Client: What is the target?

Consultant: An envelope stress response protein of the Asp23/Gls24 family from Bacillota, possibly just one domain of it.

Client: And the site?

Consultant: A surface made of strands, a neighbouring helix and nearby loops. All structures and outcomes here are model predictions, not experimental measurements.

Client: The target sequence is: MPNKIISKDGTITITKDVIADIAGAATIECYGIVGMATQTLQDSLFQLIGTESLNKGISVKTKDDKISIDLYILVSYGTKISVVAQNIIENVRYKVEKLTGVGIEKINVIVQGVRTID

The starting design, a 65-residue minibinder, is: GNILPFTIIFNPDISDEEILKQFLESLKKPKNDEDRLALYKIWTSGMDEELAEEFKKAYEEFLNQ

Co-folded model of the target and the binder:
């Protein structure tokens, strides 16, 4: 279901793809992120996602006027994963709500791996 | 560099107990103890002393099974 913004002049529908694009951009600008990753390991297809396809590492679910976002990421070795995850959650919530007006019910950060040294 | 694979879920409502449970489950994925140690160090980097000690005890118990 698309999310909607209702105004005096009508209804604007915001697609899951737009939300995912905003969330992806907000995620990769955070410190400690290598990039987005595939959502799950299925037949060993776990890979780093290029910047032109960031939304492939993002799952958006909608219900009523609320959304839930799952962010699949890879982190740099030596980062404090909990701090990185919290920073991502704060930035994604801020950017998505600011740019779309859609309320976010839940954000999960799913760390799929870490890039090792060497 | 190489990617050390694991899965950890964070959200604002997750408790320390649930995080520890996910940590212990993640230790089952590495195929050798060198990778498990790397995972442990990544998880505990920057934790306050009391929480880090709890993770250390759980990690050592896992290795001794």
């Amino acid at each position: 279901m698309p999310n909607k913004i209702i105004s005096k002049d009508g209804t604007i529908t915001i697609t899951k793809d737009v939300i995912a694009d905003i969330a992806g951009a907000a995620t990769i600008e955070c410190y400690g992120i290598v990039g987005m990753a595939t959502q799950t390991l299925q037949d060993s297809l776990f890979q780093l996602i290029g910047t032109e396809s960031l939304n492939k590492g993002i799952s958006v679910k909608t219900k009523d006027d609320k959304i839930s976002i799952d962010l699949y990421i890879l982190v740099s070795y030596g980062t404090k994963i909990s701090v990185v995850a919290q920073n991502i959650i704060e930035n994604v919530r801020y950017k998505v709500e600011k740019l779309t007006g859609v309320g976010i019910e839940k954000i999960n950060v799913i760390v799929q791996g870490v890039r090792t040294i060497d | 560099g190489n990617i050390l694979p694991f899965t950890i879920i964070f959200n604002p409502d997750i408790s320390d107990e649930e995080i520890l449970k996910q940590f212990l489950e993640s230790l089952k994925k590495p195929k050798n103890d060198e990778d498990r140690l790397a995972l442990y160090k990544i998880w505990t980097s920057g934790m306050d002393e009391e929480l880090a000690e709890e993770f250390k005890k759980a990690y050592e118990e896992f290795l001794n099974q």

Consultant: That design has no reliable predicted pose. Each round mutates the best design so far, the parent.

Client: Round one makes Phe10Thr and Asn11Leu, in the binder's second strand and the following loop. What happens?

Consultant: The pair ranks worse and is dropped. Neither version docks convincingly, so contacts offer no explanation, and neither mutation can be blamed alone.

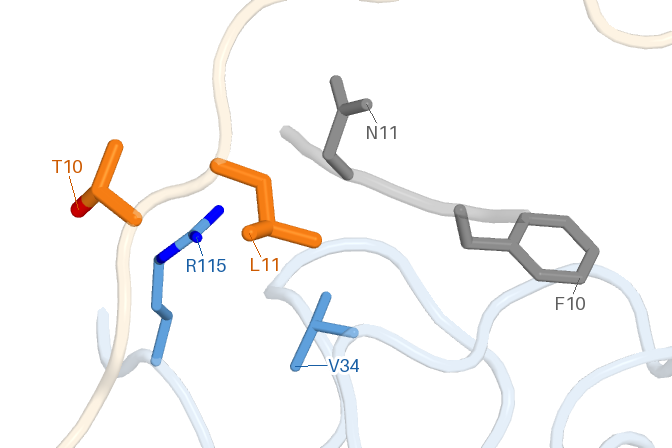
Phe10Thr and Asn11Leu near target Val34 and Arg115, with the old binder laid onto the new pose, old side chains gray, new ones orange and target residues blue. Each close-up shows one of several predicted models, with close polar atoms joined by dashes; the description keeps to bonds found in a majority of the models.

Client: What about Ile8Leu, in that same strand?

Consultant: It ranks far better and becomes the parent. A credible pose appears, with Leu8 forming a backbone hydrogen bond to target Val111. Isoleucine has the same backbone groups, so perhaps moving the side-chain branch outward lets the strands settle together.

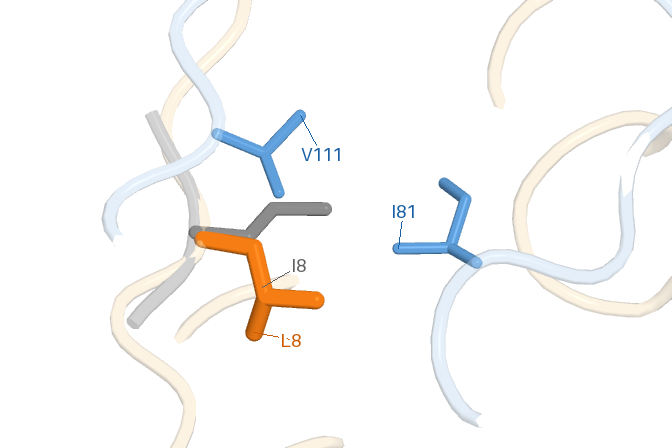
Ile8Leu with target Ile81 and Val111.

Client: And Ile3Gln, in the first strand?

Consultant: The design is far less likely to bind, by the model, so Ile3 stays. It rests against target Phe46, Leu74 and Arg115, whereas glutamine leaves no dependable pose. A flexible amide may suit that largely greasy patch poorly.

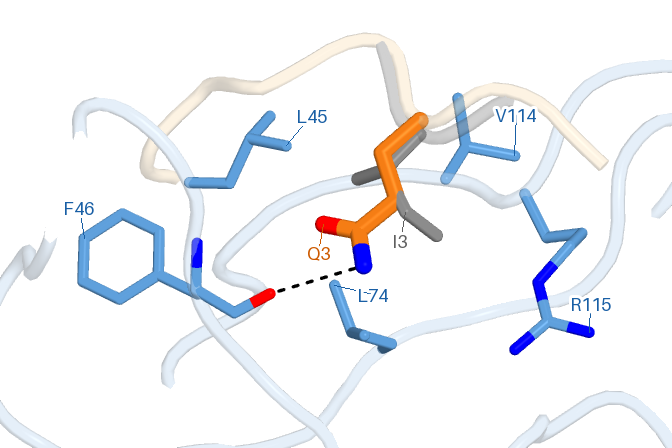
Ile3Gln with target Leu45, Phe46, Leu74, Val114 and Arg115.

Client: Round four combines Asp13Glu, in a loop, with Ile42Val, in the second helix.

Consultant: Together they are predicted to be helpful, and both carry forward. Neither residue at 13 holds a lasting target contact, while Val42 meets target Tyr77, Ile81 and Val114 just as isoleucine does. The smaller side chain may fit more comfortably, but this round cannot assign the credit.

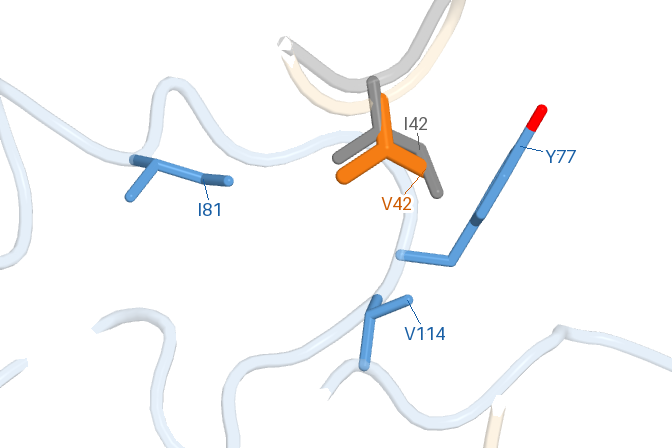
Ile42Val with target Tyr77, Ile81 and Val114.

Client: How does Asn11Phe fare?

Consultant: It ranks worse, and the parent stands. This loop asparagine lies against target Asn108 and hydrogen-bonds to it. Phenylalanine only grazes target Ile89, Ile107 and Asn108. Binder Leu8 gains packing on target Val111, but that apparently cannot replace the polar pairing.

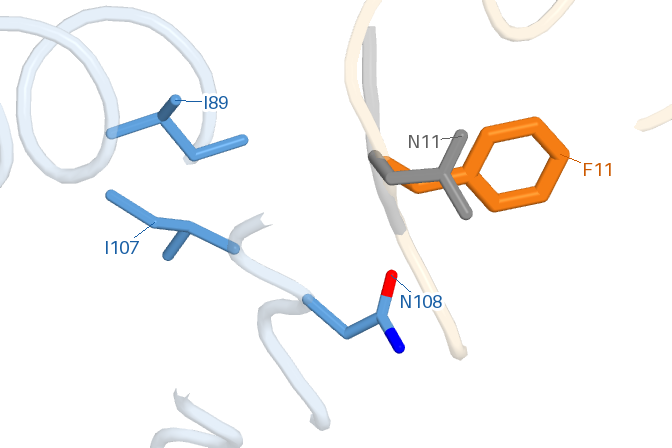
Asn11Phe with target Ile89, Ile107 and Asn108.

Client: And Ile9Trp, in the second strand?

Consultant: That is predicted to be harmful and is discarded. Tryptophan keeps isoleucine's contacts with target Asn108 and Ile110 and also reaches Asp70. The contacts don't explain the decline, though a bulky ring beside an acid may be a poor match.

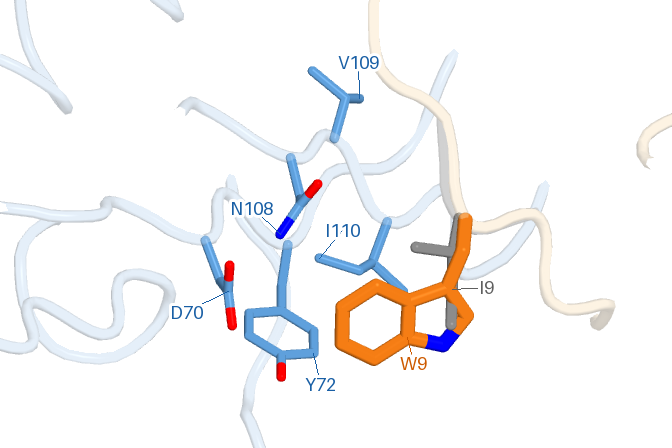
Ile9Trp with target Asp70, Tyr72, Asn108, Val109 and Ile110.

Client: Round seven pairs Phe6Ala with Phe10Lys.

Consultant: The pair ranks far worse and is not kept. In the parent, loop residue Phe6 nestles against target Ile81, Val111, Gly113 and Val114, with a backbone hydrogen bond to Gln112. Phe10 covers the target helix at Ser82, Ala85, Gln86 and Ile89, with a backbone bond to Val109. The variant has no reliable pose. The rings probably serve as hydrophobic anchors, but their shares cannot be separated.

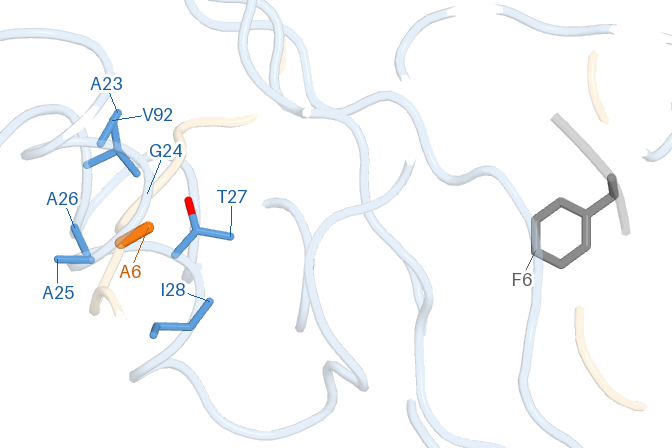
Phe6Ala, with the variant laid onto the earlier design's pose and target Ala23 through Ile28 and Val92 drawn.

Client: What does Ile3Val do?

Consultant: It is predicted to be harmless, with no gain, so the parent remains. The shorter valine still touches target Phe46 but loses Leu74 and Arg115, suggesting those contacts are dispensable.

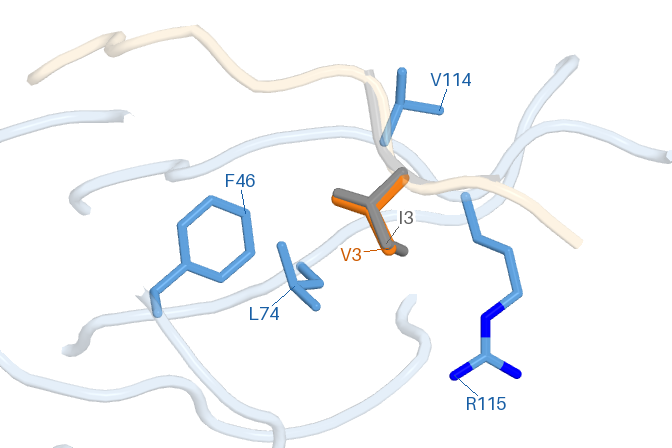
Ile3Val with target Phe46, Leu74, Val114 and Arg115.

Client: And Ile3His?

Consultant: It ranks about the same and is not adopted. Histidine retains the packing on target Phe46, Leu74 and Arg115. Polarity alone therefore cannot explain the glutamine result; a flat ring or compact hydrocarbon may simply sit better against Phe46.

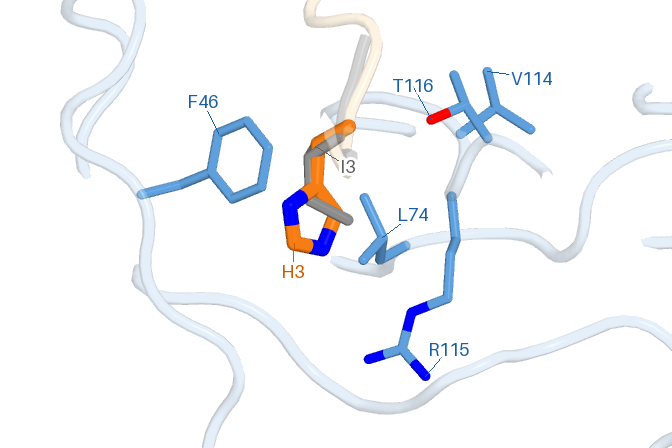
Ile3His with target Phe46, Leu74, Val114, Arg115 and Thr116.

Client: Round ten makes Ser45Glu, in the loop after the second helix.

Consultant: By the model, this design is more likely to bind, and it becomes the parent. Serine merely brushes target Gly78, Thr79 and Lys80, while the longer glutamate packs against Gly78 and Thr79. Nearby Lys80 might favor an acid, although no salt bridge appears.

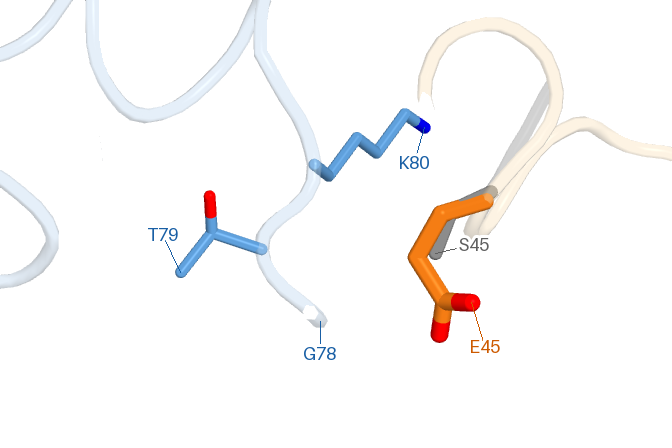
Ser45Glu with target Gly78, Thr79 and Lys80.

Client: What about Asn2Pro, near the binder's amino terminus?

Consultant: It ranks better and carries forward. Proline preserves the backbone hydrogen bonds to target Thr116 and adds packing on Asp118, while binder Ile3 gains contact with target Val114. Its rigid ring may steady the entry to the first strand.

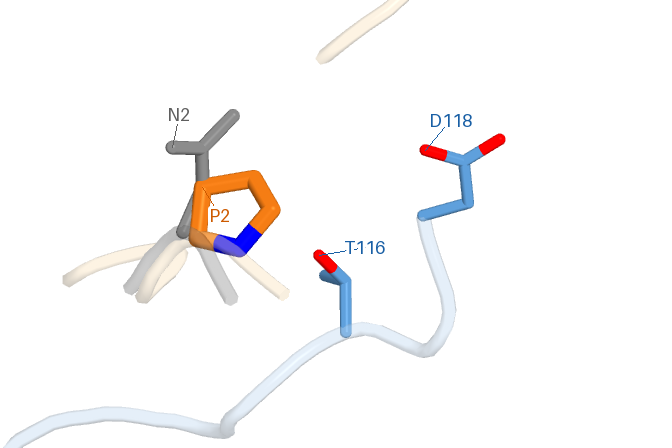
Asn2Pro with target Thr116 and Asp118.

Client: And Pro12Glu, in the loop after the second strand?

Consultant: The mutation is predicted to be harmful, so Pro12 stays. Glutamate keeps the contact with target Ile89 and forms a salt bridge with Arg93, and binder Ile3 and Asn11 pick up target Gly113 and Lys106, respectively. However, binder Phe10 loses target Gln86, and binder Gly46 loses its backbone hydrogen bond to target Lys80. Loosening the loop may cost more than the charge pair returns.

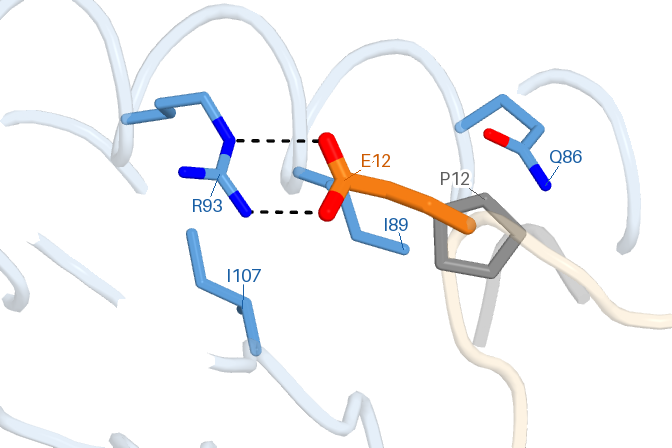
Pro12Glu with target Gln86, Ile89, Arg93 and Ile107.

Client: Round thirteen makes Ala38Leu, in the second helix.

Consultant: It ranks better, giving a new parent. Alanine has no persistent target contact, and leucine just reaches target Tyr77. Extra hydrophobic cover or firmer packing within the binder could contribute, but so light a touch explains little.

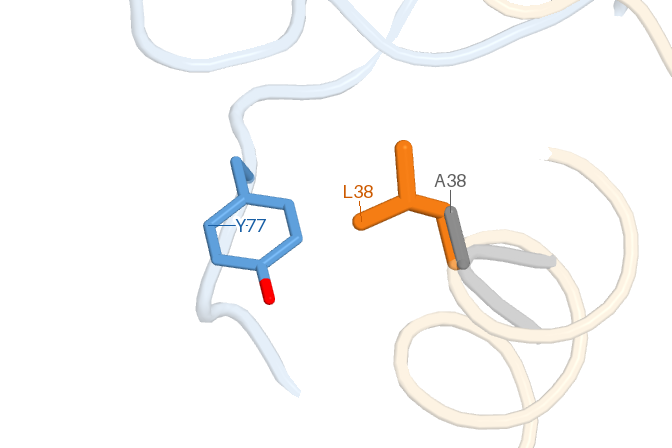
Ala38Leu with target Tyr77.

Client: What happens with Pro2His and Pro12Glu together?

Consultant: The ranking is about unchanged, and neither is kept. His2 retains the backbone bonds to target Thr116 and adds packing and further hydrogen bonding there, but loses Asp118. Glu12 keeps target Ile89 and trades Gln86 for the Arg93 salt bridge. Binder Ile9 and Leu38 gain packing on target Asn108 and Tyr77, respectively, while Ile3 loses target Val114. Histidine may offset the glutamate, though it is never tried alone.

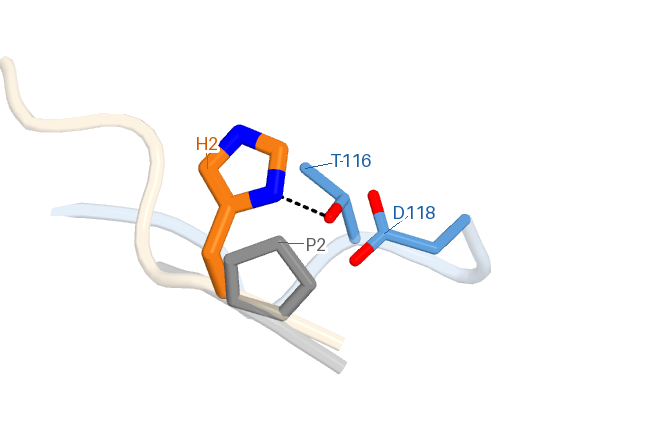
Pro2His with target Thr116 and Asp118.

Client: And Phe10Met?

Consultant: Binding is less likely, by the model, so phenylalanine stays. Methionine keeps the backbone bond to target Val109 and packs on Ser82 and Ala85, but misses Gln86 and Ile89. Binder Pro12 also loses target Gln86, although Asn11 and Leu38 gain packing on target Asn108 and Tyr77. A broad ring seems to cover this helix better than a slender chain.

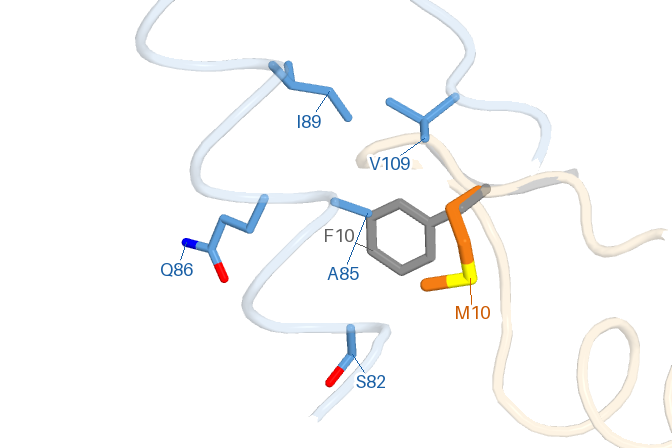
Phe10Met with target Ser82, Ala85, Gln86, Ile89 and Val109.

Client: Round sixteen makes Val42Ile.

Consultant: This reversal ranks worse and is dropped. Both residues contact target Tyr77, Ile81 and Val114. With isoleucine, binder Leu38 packs on target Tyr77, but Glu45 loses target Gly78. The extra carbon may crowd the site, and the result suggests valine contributes to the gain in round four.

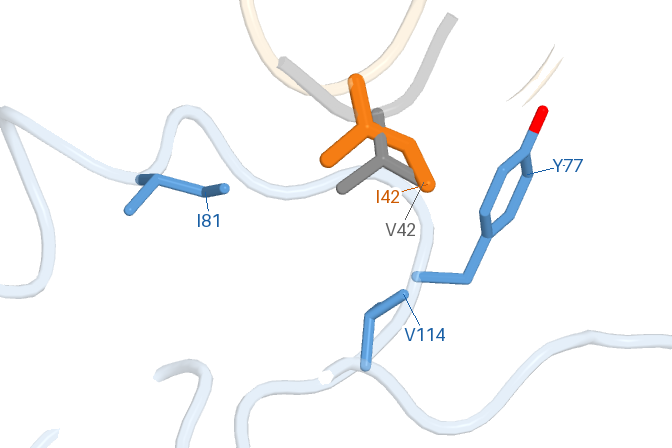
Val42Ile with target Tyr77, Ile81 and Val114.

Client: Which design is best overall?

Consultant: The one from round thirteen, carrying Asn2Pro, Ile8Leu, Asp13Glu, Ala38Leu, Ile42Val and Ser45Glu. It ranks far better than the start and has a confidently predicted interface.

Its sequence is: GPILPFTLIFNPEISDEEILKQFLESLKKPKNDEDRLLLYKVWTEGMDEELAEEFKKAYEEFLNQ

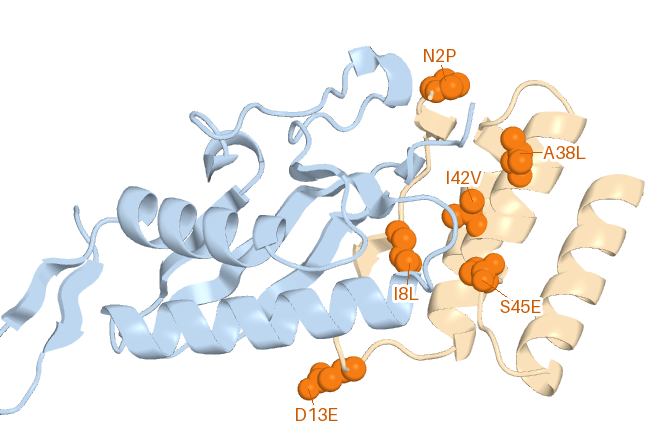
The final complex, with the target pale blue, the binder pale orange and side chains that differ from the start as orange spheres.

Client: So what does this target want from a binder?

Consultant: The predictions favor backbone pairing along target Val109 to Thr116, through binder positions 2, 4, 6, 8 and 10, with leucine at 8. They favor phenylalanine at 10 against the target helix, and probably at 6 beside target Ile81 and Val111. Asn11 suits target Asn108, proline suits binder positions 2 and 12, and position 3 accepts isoleucine, valine or histidine against target Phe46. Around target Tyr77 to Ile81, they prefer leucine at binder 38, the small valine at 42 and glutamate at 45.

They discourage glutamine at binder position 3, tryptophan at 9, methionine at 10, phenylalanine at 11, isoleucine at 42, removing Phe6 and Phe10 together, and giving up Pro12 merely to gain a salt bridge.